# Fitting a helical minibinder to a winged helix-turn-helix regulator

A tryptophan near the start of the target's chain presents its broad indole ring at one end of the binding site. The site also includes a methionine, a phenylalanine and several positively charged side chains. The target is a winged helix-turn-helix transcriptional regulator from a Candidatus Diapherotrites archaeon, and the binder is a helical protein of 85 residues.

Target sequence: MWDKVSFVRRGRLRTQILENLIRPNNPTDLAKRLNSHRPTVSQAIAVLMAHNLVKRLNPHEKNISLYEITADGLKVLKQVKGMKERFAADSD

Starting binder: NKKDDLDEEEQEELIDELMDILVDAVEKIEELHKNGKRHKIPKVKKKAKKKARKVVRKRVSPKKAQKYMNTFEQMLEEKEEEILN

This is the structural model for those sequences.
């Protein structure tokens, strides 16, 4: 688990992609939302899939790709965000 | 205002640095535990606390630095306990 948390933390784009895949989405729309390039987003998705944090919903479709966060991905995302919020809450 | 608080961008940068140190330390603790090397965990914790202390001391007053360190140390202990139990 913590190797996956560390992995996601090493890239801000990785965290942003996970957040935007809570609902199914595609690389083209993700690139638009994140003000990034589609190839960069596609590469990040592939790496997230290799770590089982994202899954492809339509693996047999060749022209259109749709992705969604996995249960593991959601756990990692919630850990990262919850820990950051504790630091922010205690800054006062 | 400097005396009041860090601005949002400065605070986010500080929190990100602390998060990097914390997550790296917890990952190492998990790996040591899985490999039966629990006796090496205290050194990892000491190094992480030292790094975090240096970071906060550069950015904020001693009083605020202690608050960040309290949160850092508390989370480090909590995550270690989750791993070991």
């Amino acid at each position: 688990m913590w190797d996956k948390v560390s992995f996601v933390r090493r890239g801000r784009l990785r965290t942003q992609i996970l957040e935007n895949l809570i609902r199914p989405n595609n690389p083209t729309d993700l690139a638009k939302r994140l003000n990034s390039h589609r190839p960069t987003v596609s590469q990040a998705i592939a790496v997230l899939m290799a770590h089982n944090l994202v899954k492809r919903l339509n693996p047999h479709e060749k022209n259109i790709s749709l992705y969604e966060i996995t249960a593991d991905g959601l756990k990692v995302l919630k850990q990262v965000k919850g820990m950051k919020e504790r630091f922010a809450a205690d800054s006062d | 205002n400097k005396k009041d608080d860090l601005d949002e961008e400065e605070q986010e940068e500080l929190i990100d640095e602390l998060m990097d140190i914390l997550v790296d330390a917890v990952e190492k603790i998990e790996e040591l535990h899985k490999n039966g090397k629990r006796h090496k965990i205290p050194k990892v914790k000491k190094k992480a606390k030292k790094k975090a202390r240096k970071v906060v001391r550069k950015r904020v007053s001693p009083k605020k630095a202690q608050k960040y360190m309290n949160t850092f140390e508390q989370m480090l202990e909590e995550k270690e306990e989750e791993i070991l139990n």

All structures here, and all verdicts on whether binding strengthens, weakens or holds steady, are computed rather than measured.

The binder meets the target with helices 1 and 3. Each trial makes one or two replacements in the running best, which at first is the starting binder. Residues belong to the binder unless they are marked as the target's.

## The patch around target M83, R86 and F87

Would you expect V26G in helix 1, together with E78Y in helix 3, to destabilise the binder–target complex? Yes, the complex is predicted to be greatly destabilised.

In the starting binder, V26 rests against target W2, and E78 forms a salt bridge with target R86. Glycine has no side chain to offer the indole and tends to loosen a helix, while tyrosine lacks the charge that complements arginine. Either could be responsible, but the variant cannot be placed reliably on the target, so its new contacts are unknown. The starting binder remains the running best.

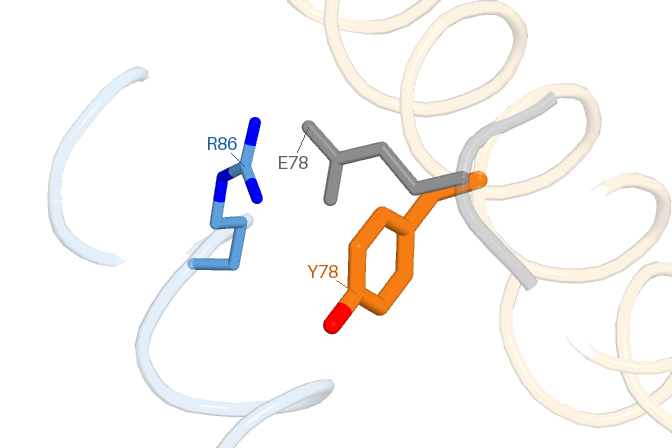
E78Y beside target R86, with the old side chain in gray, the new one in orange and the target residue in blue. Only one of the repeated predictions is pictured each time, with dashes for its possible hydrogen bonds; the text goes by what most predictions agree on, which may be fewer bonds.

Which direction does the affinity for the target move with M19I, in helix 1? Upward, according to the prediction.

M19 touches target R9, V80, M83, K84 and F87, and isoleucine keeps all of these except target V80. It is still hydrophobic but less flexible, so it may fill this space with less loss of freedom. Nearby, V23 reaches target M83 and E27 gains a salt bridge with target R10, while D16 loses its bridge to target K84 and L22 leaves target F87. M19I is carried forward.

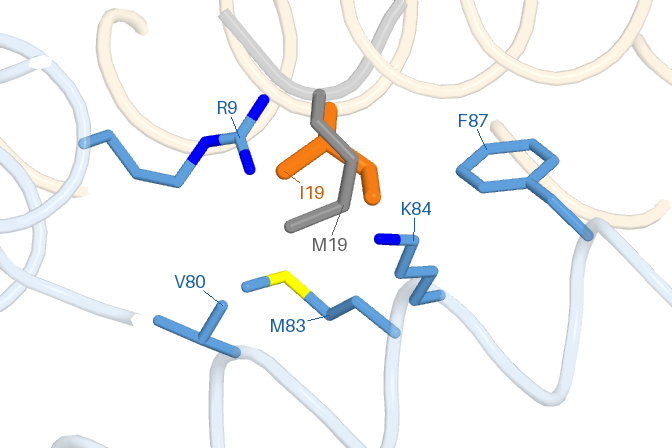
M19I among target R9, V80, M83, K84 and F87.

Does the helix 3 pair K67Y and E78R favour binding or disfavour it? The pair is predicted to disfavour it.

K67 only grazes target D90 and D92, and tyrosine likewise just brushes target D90. At position 78, a salt bridge to target R86 gives way to a positive charge close to that same arginine. Repulsion is the more obvious explanation, although the pairing prevents a firm assignment. Neither replacement is kept.

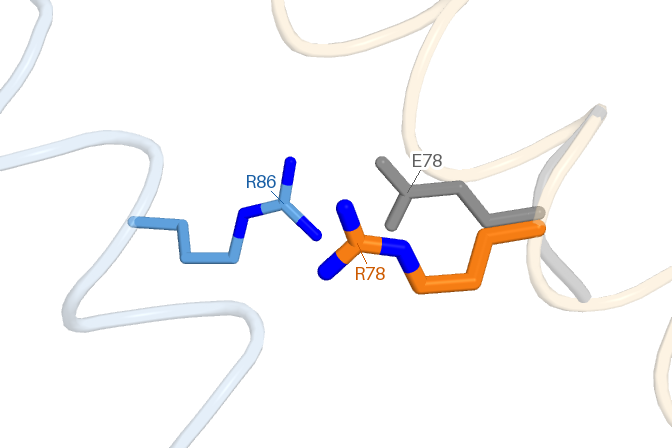
E78R next to target R86.

How would you describe the impact on binding of N1S, at the binder's tip, with M75I in helix 3? Positive, the computation suggests.

Position 1 makes no lasting contact as either asparagine or serine. Position 75 lies against target M83, R86 and F87 both before and after, while L22 regains target F87 and K67 settles against target D90. A compact, branched side chain may seat the helices better here, though this trial does not separate the replacements. Both enter the running best.

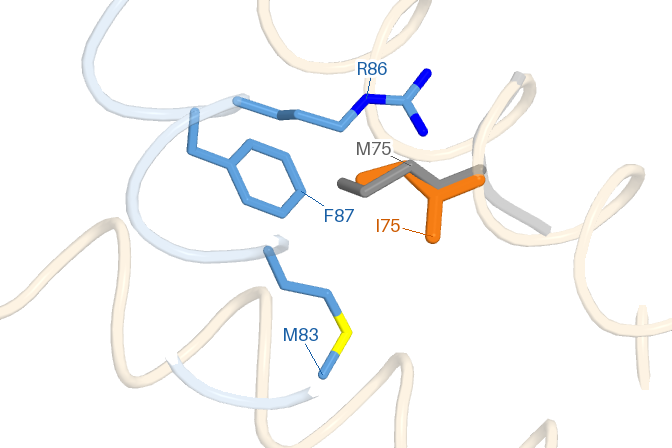
M75I against target M83, R86 and F87.

## Along the face of helix 3

Would you expect K64R and K79N, towards opposite ends of helix 3, to destabilise the complex? Yes, the modelled complex is likely destabilised.

K64 touches target S91 and hydrogen-bonds to its backbone, whereas arginine finds no steady partner. Asparagine at 79 stays against target W2 but loses the lysine's hydrogen bond to target Q79, presumably because it is shorter. Q11 also loses its bond to target S91, and K67 and Y68 come away from target D90, which suggests a looser hold on the target's tail. The pair is dropped.

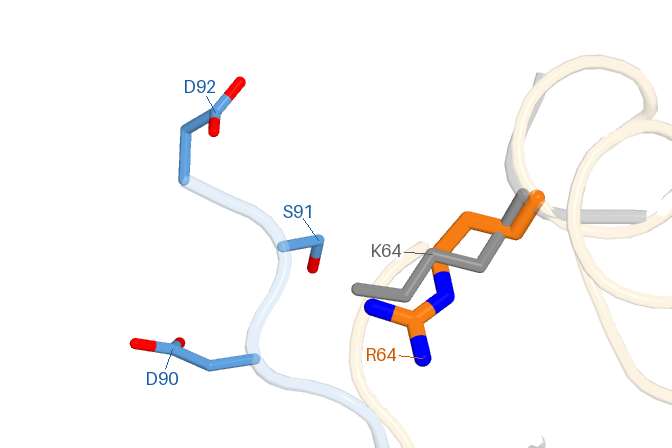
K64R near target D90, S91 and D92.

Which way does affinity move with F72I and I75M, both in the middle of helix 3? The predicted affinity moves downward.

Position 72 still touches target F87, and the restored methionine still meets target M83, R86 and F87. The losses appear in helix 1, where I15 parts from target A88 and L22 from target F87. Side-chain shape may therefore matter even when the partners stay the same. The result fits a preference for isoleucine at 75, but removing the ring at 72 could also contribute. The running best keeps F72 and I75.

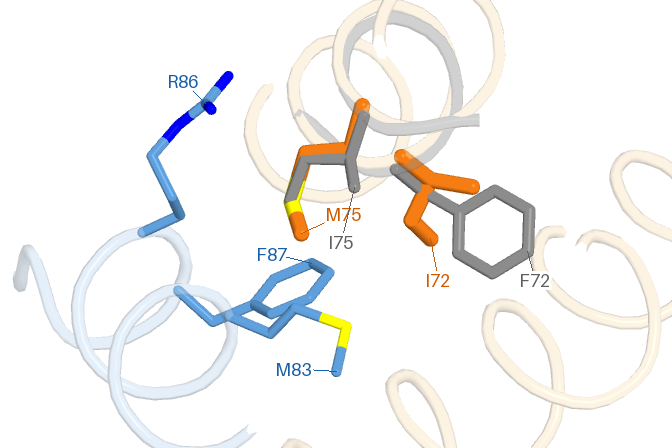
I75M and F72I with target M83, R86 and F87.

## Around target W2

Does V26F in helix 1, combined with Q74E in helix 3, favour binding or disfavour it? In the model, the combination favours it.

Like valine, phenylalanine at 26 lies against target W2, but it offers the indole a broader, aromatic surface. Glutamate at 74 turns a hydrogen bond with target R86 into a salt bridge. Elsewhere, D16 recovers its bridge to target K84 and E30 gains a bond to the backbone of target M1, while I15 leaves target A88, and L22 and V23 leave target M83. Either replacement could plausibly account for the gain, and both are carried forward.

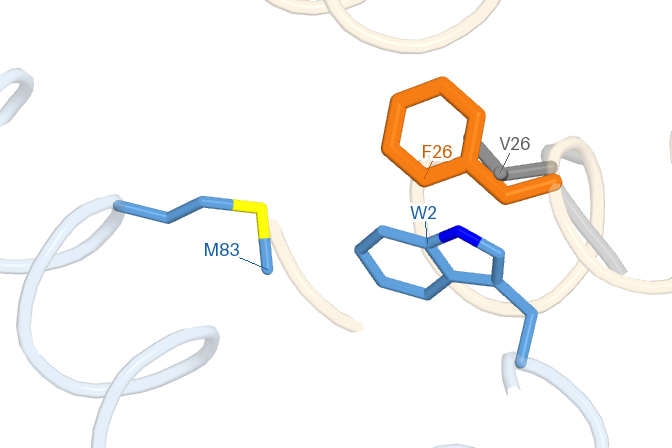
V26F with target W2 and M83.

How would you describe the impact of E30I, further along helix 1? Strongly negative, by the prediction.

E30 touches target W2 and hydrogen-bonds to the backbone of target M1 and W2, although it sits near the like charge of target D3. Isoleucine removes that repulsion and keeps the tryptophan contact, but its side chain cannot form hydrogen bonds. The backbone bonds appear to be worth much more than the repulsion costs, and a new bond from Y68 to target S91 does not compensate. E30 stays.

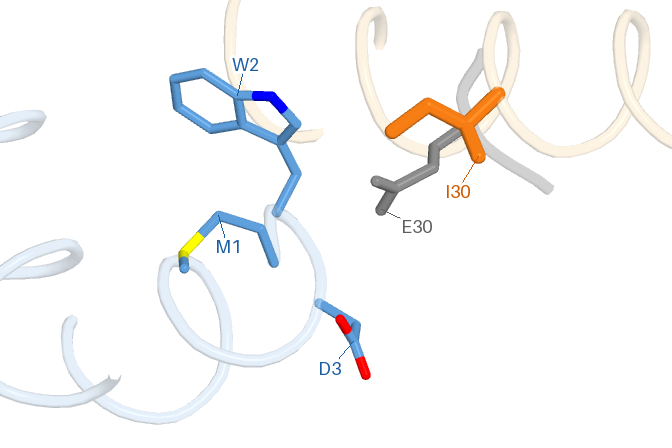
E30I beside target M1, W2 and D3.

Would you expect K79N on its own to destabilise the complex? No, its computed stability stays about the same.

As before, this helix 3 position keeps its contact with target W2 and gives up the hydrogen bond to target Q79. This time Y68 gains a bond to target S91. The lysine's bond seems dispensable in this setting, or at least easily offset. The running best is unchanged.

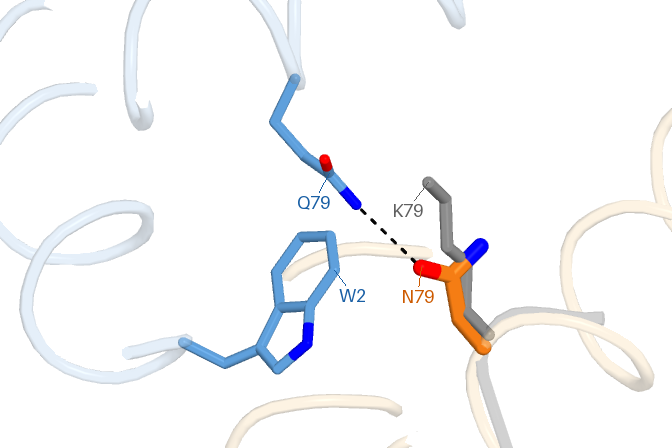
K79N with target W2 and Q79.

## The target's tail and the binder's outer surface

Which direction does affinity move with K64R alone? Essentially nowhere; the predicted affinity stays put.

K64 in helix 3 now hydrogen-bonds to the backbone of target S91 and D92, while arginine merely skims target S91. Bonds to an exposed chain end may be worth little, because water competes for them. K64R and K79N are thus each tolerated, although together they lowered predicted binding. Small costs may add up, or the intervening V26F and Q74E may cushion them. K64 is retained.

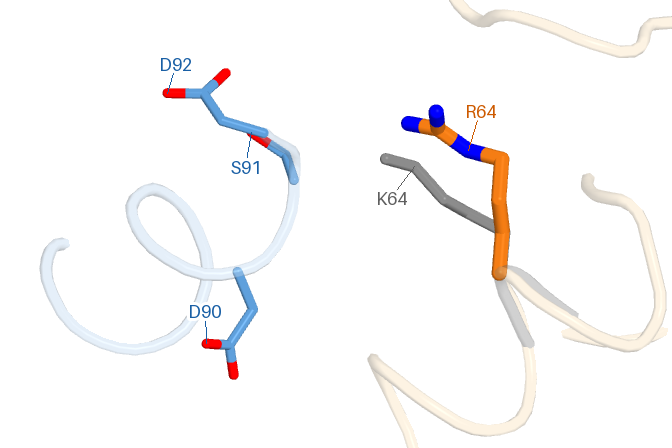
K64R alongside target D90, S91 and D92.

Do K49M in helix 2 and E81A in helix 3 favour binding or disfavour it? Neither, it seems from the model.

Both replacements exchange a charged side chain for a nonpolar one, but neither position engages the target consistently before or after. That probably explains the indifference, and neither is adopted.

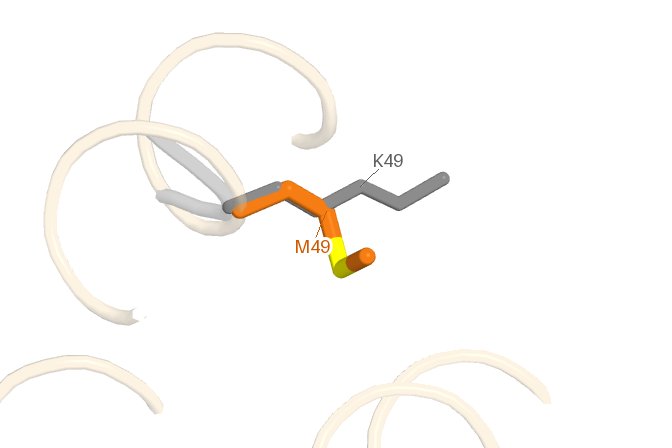
K49M, with no target residue close enough to be drawn.

## Helix 1 opposite target K84 and F87

How would you describe the impact of I19Q on binding? The expected impact is negative, and large.

I19 nestles against target M83, K84 and F87. Glutamine keeps target M83 and K84 and adds hydrogen bonds to target R9 and the backbone of target V80, but loses target F87. Around it, I15 reaches target A88, V23 reaches target R9, and D16 loses its bridge to target K84.

That bridge also disappeared with the favourable M19I, so it is an unlikely explanation by itself. More probably, the new bonds fail to repay the cost of stripping water from an amide in a spot that suits methionine and, better still, isoleucine. I19 stays.

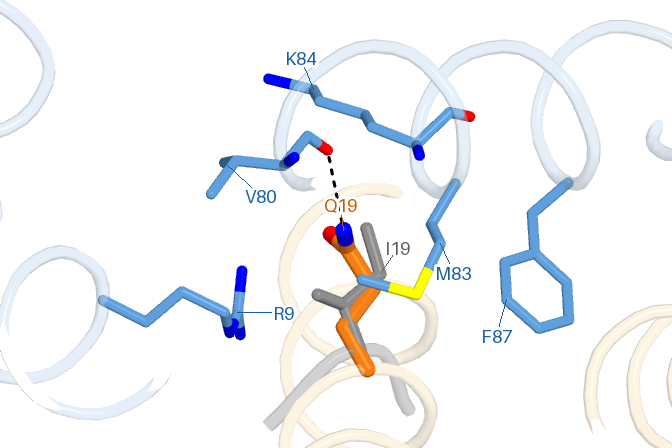
I19Q among target R9, V80, M83, K84 and F87.

Would you expect I15T in helix 1, with F72Y in helix 3, to destabilise the complex? No, stability is predicted to be much the same.

Threonine is branched like isoleucine and preserves the contacts with target K84 and F87. Tyrosine keeps an aromatic ring against target F87. Each adds a hydroxyl to a broadly similar shape, which these positions seem to accommodate, at least together. The running best retains I15 and F72.

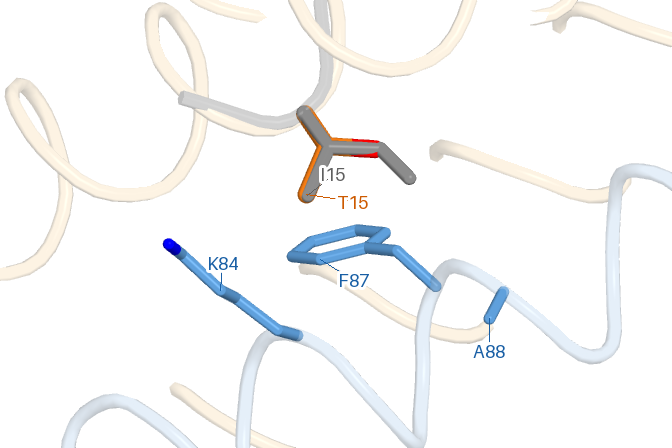
I15T near target K84, F87 and A88.

## The binder's loops and the ends of the interface

Which direction does affinity move with D4N, in the binder's opening loop? The computed affinity stays about where it is.

Neither aspartate nor asparagine holds a contact with the target here, so removing the charge has no evident interaction to disturb. D4N is not carried forward.

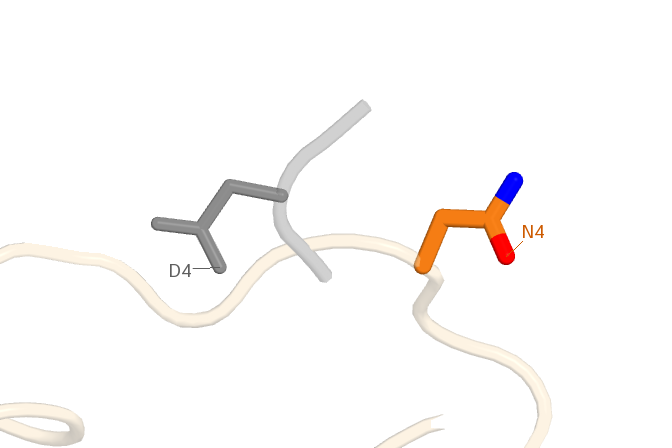
D4N, with the old binder laid onto the new pose and no target residue near enough to draw.

Do K79F and I83W, at the end of helix 3, favour binding or disfavour it? They are predicted to disfavour it strongly.

Phenylalanine at 79 still touches target W2 but loses the hydrogen bond to target Q79. Tryptophan at 83 keeps the isoleucine's contact with target W2 and extends to target M1 and Q79, while L22 gains target M83. These contacts do not readily explain the fall, particularly as K79N shed the same bond with little effect. Two bulky rings may crowd this corner, but neither is tested alone. Both are discarded.

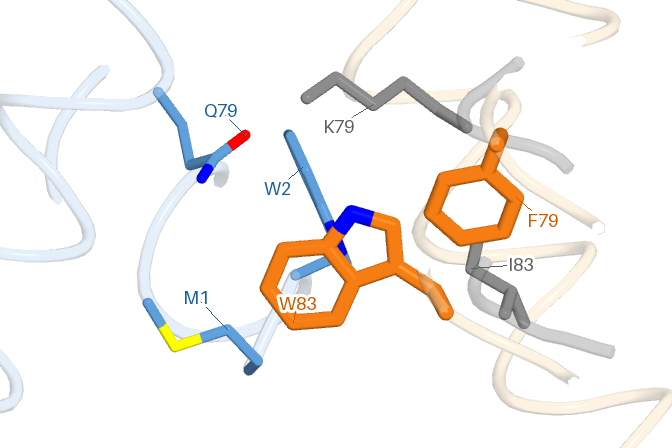
K79F and I83W around target M1, W2 and Q79.

How would you describe the impact of K64T, early in helix 3? Most likely negligible, going by the prediction.

The short threonine makes no sustained contact, giving up the lysine's bonds to the backbone of target S91 and D92. Together with K64R, this suggests that those bonds contribute little to the running best, which stays as it is.

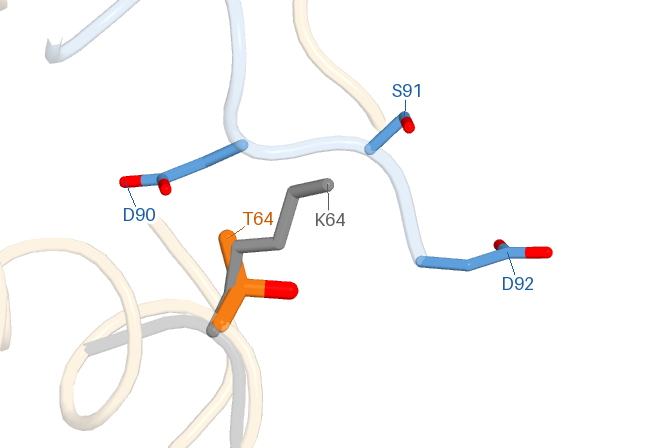
K64T near target D90, S91 and D92.

Would you expect the loop replacements K3F and K37E to destabilise the complex? No, the modelled complex is about as stable as before.

One adds an aromatic ring and the other reverses a charge, yet neither position has a regular partner on the target in either form. Y68 gains a hydrogen bond to target S91 without evident benefit. Neither replacement is kept.

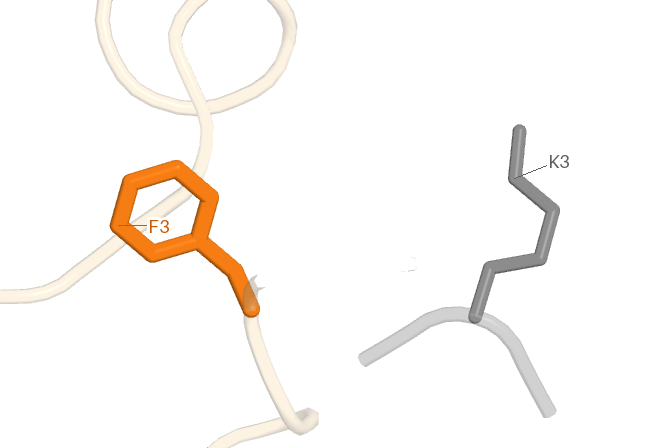
K3F, with the old binder superimposed on the new pose and no target residue within drawing distance.

## The whole interface

The best design overall carries N1S, M19I, V26F, Q74E and M75I. It is predicted to bind far better than the starting binder, and its interface is modelled with confidence.

Final binder: SKKDDLDEEEQEELIDELIDILVDAFEKIEELHKNGKRHKIPKVKKKAKKKARKVVRKRVSPKKAQKYMNTFEEILEEKEEEILN

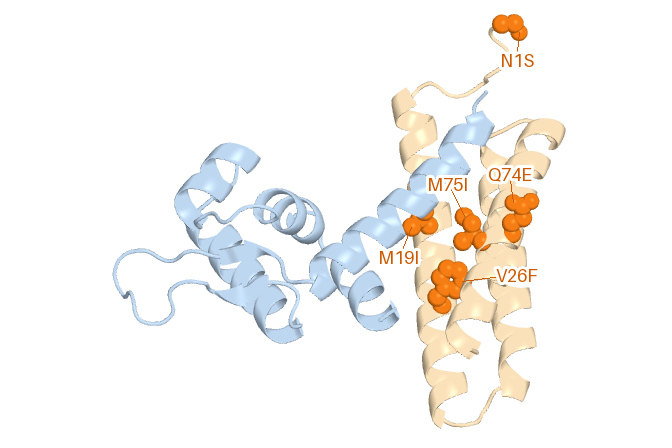
The final complex, with the target in pale blue, the binder in pale orange and the side chains that differ from the start as orange spheres.

The predictions favour a hydrophobic centre over target M83 and F87. Isoleucine at 19 has the clearest support, while isoleucine at 75 and an aromatic ring at 72 are suggested by paired replacements. Around target W2, they favour glutamate at 30 to bond with the target's backbone, and probably phenylalanine at 26 to cover the indole.

They also appear to favour acidic side chains opposite the target's positive charges, notably E74 and E78 at target R86. D16, D20 and E27 make similar bridges in the region of target R9 and R10, though no trial varies them. Position 64 and the tested loop positions leave room for choice.

For predicted binding, the things to avoid are a polar amide at 19 and the loss of the hydrogen-bonding side chain at 30. On the less direct evidence of paired replacements, the predictions also argue against glycine at 26, tyrosine or arginine at 78, and bulky rings at 79 and 83 together.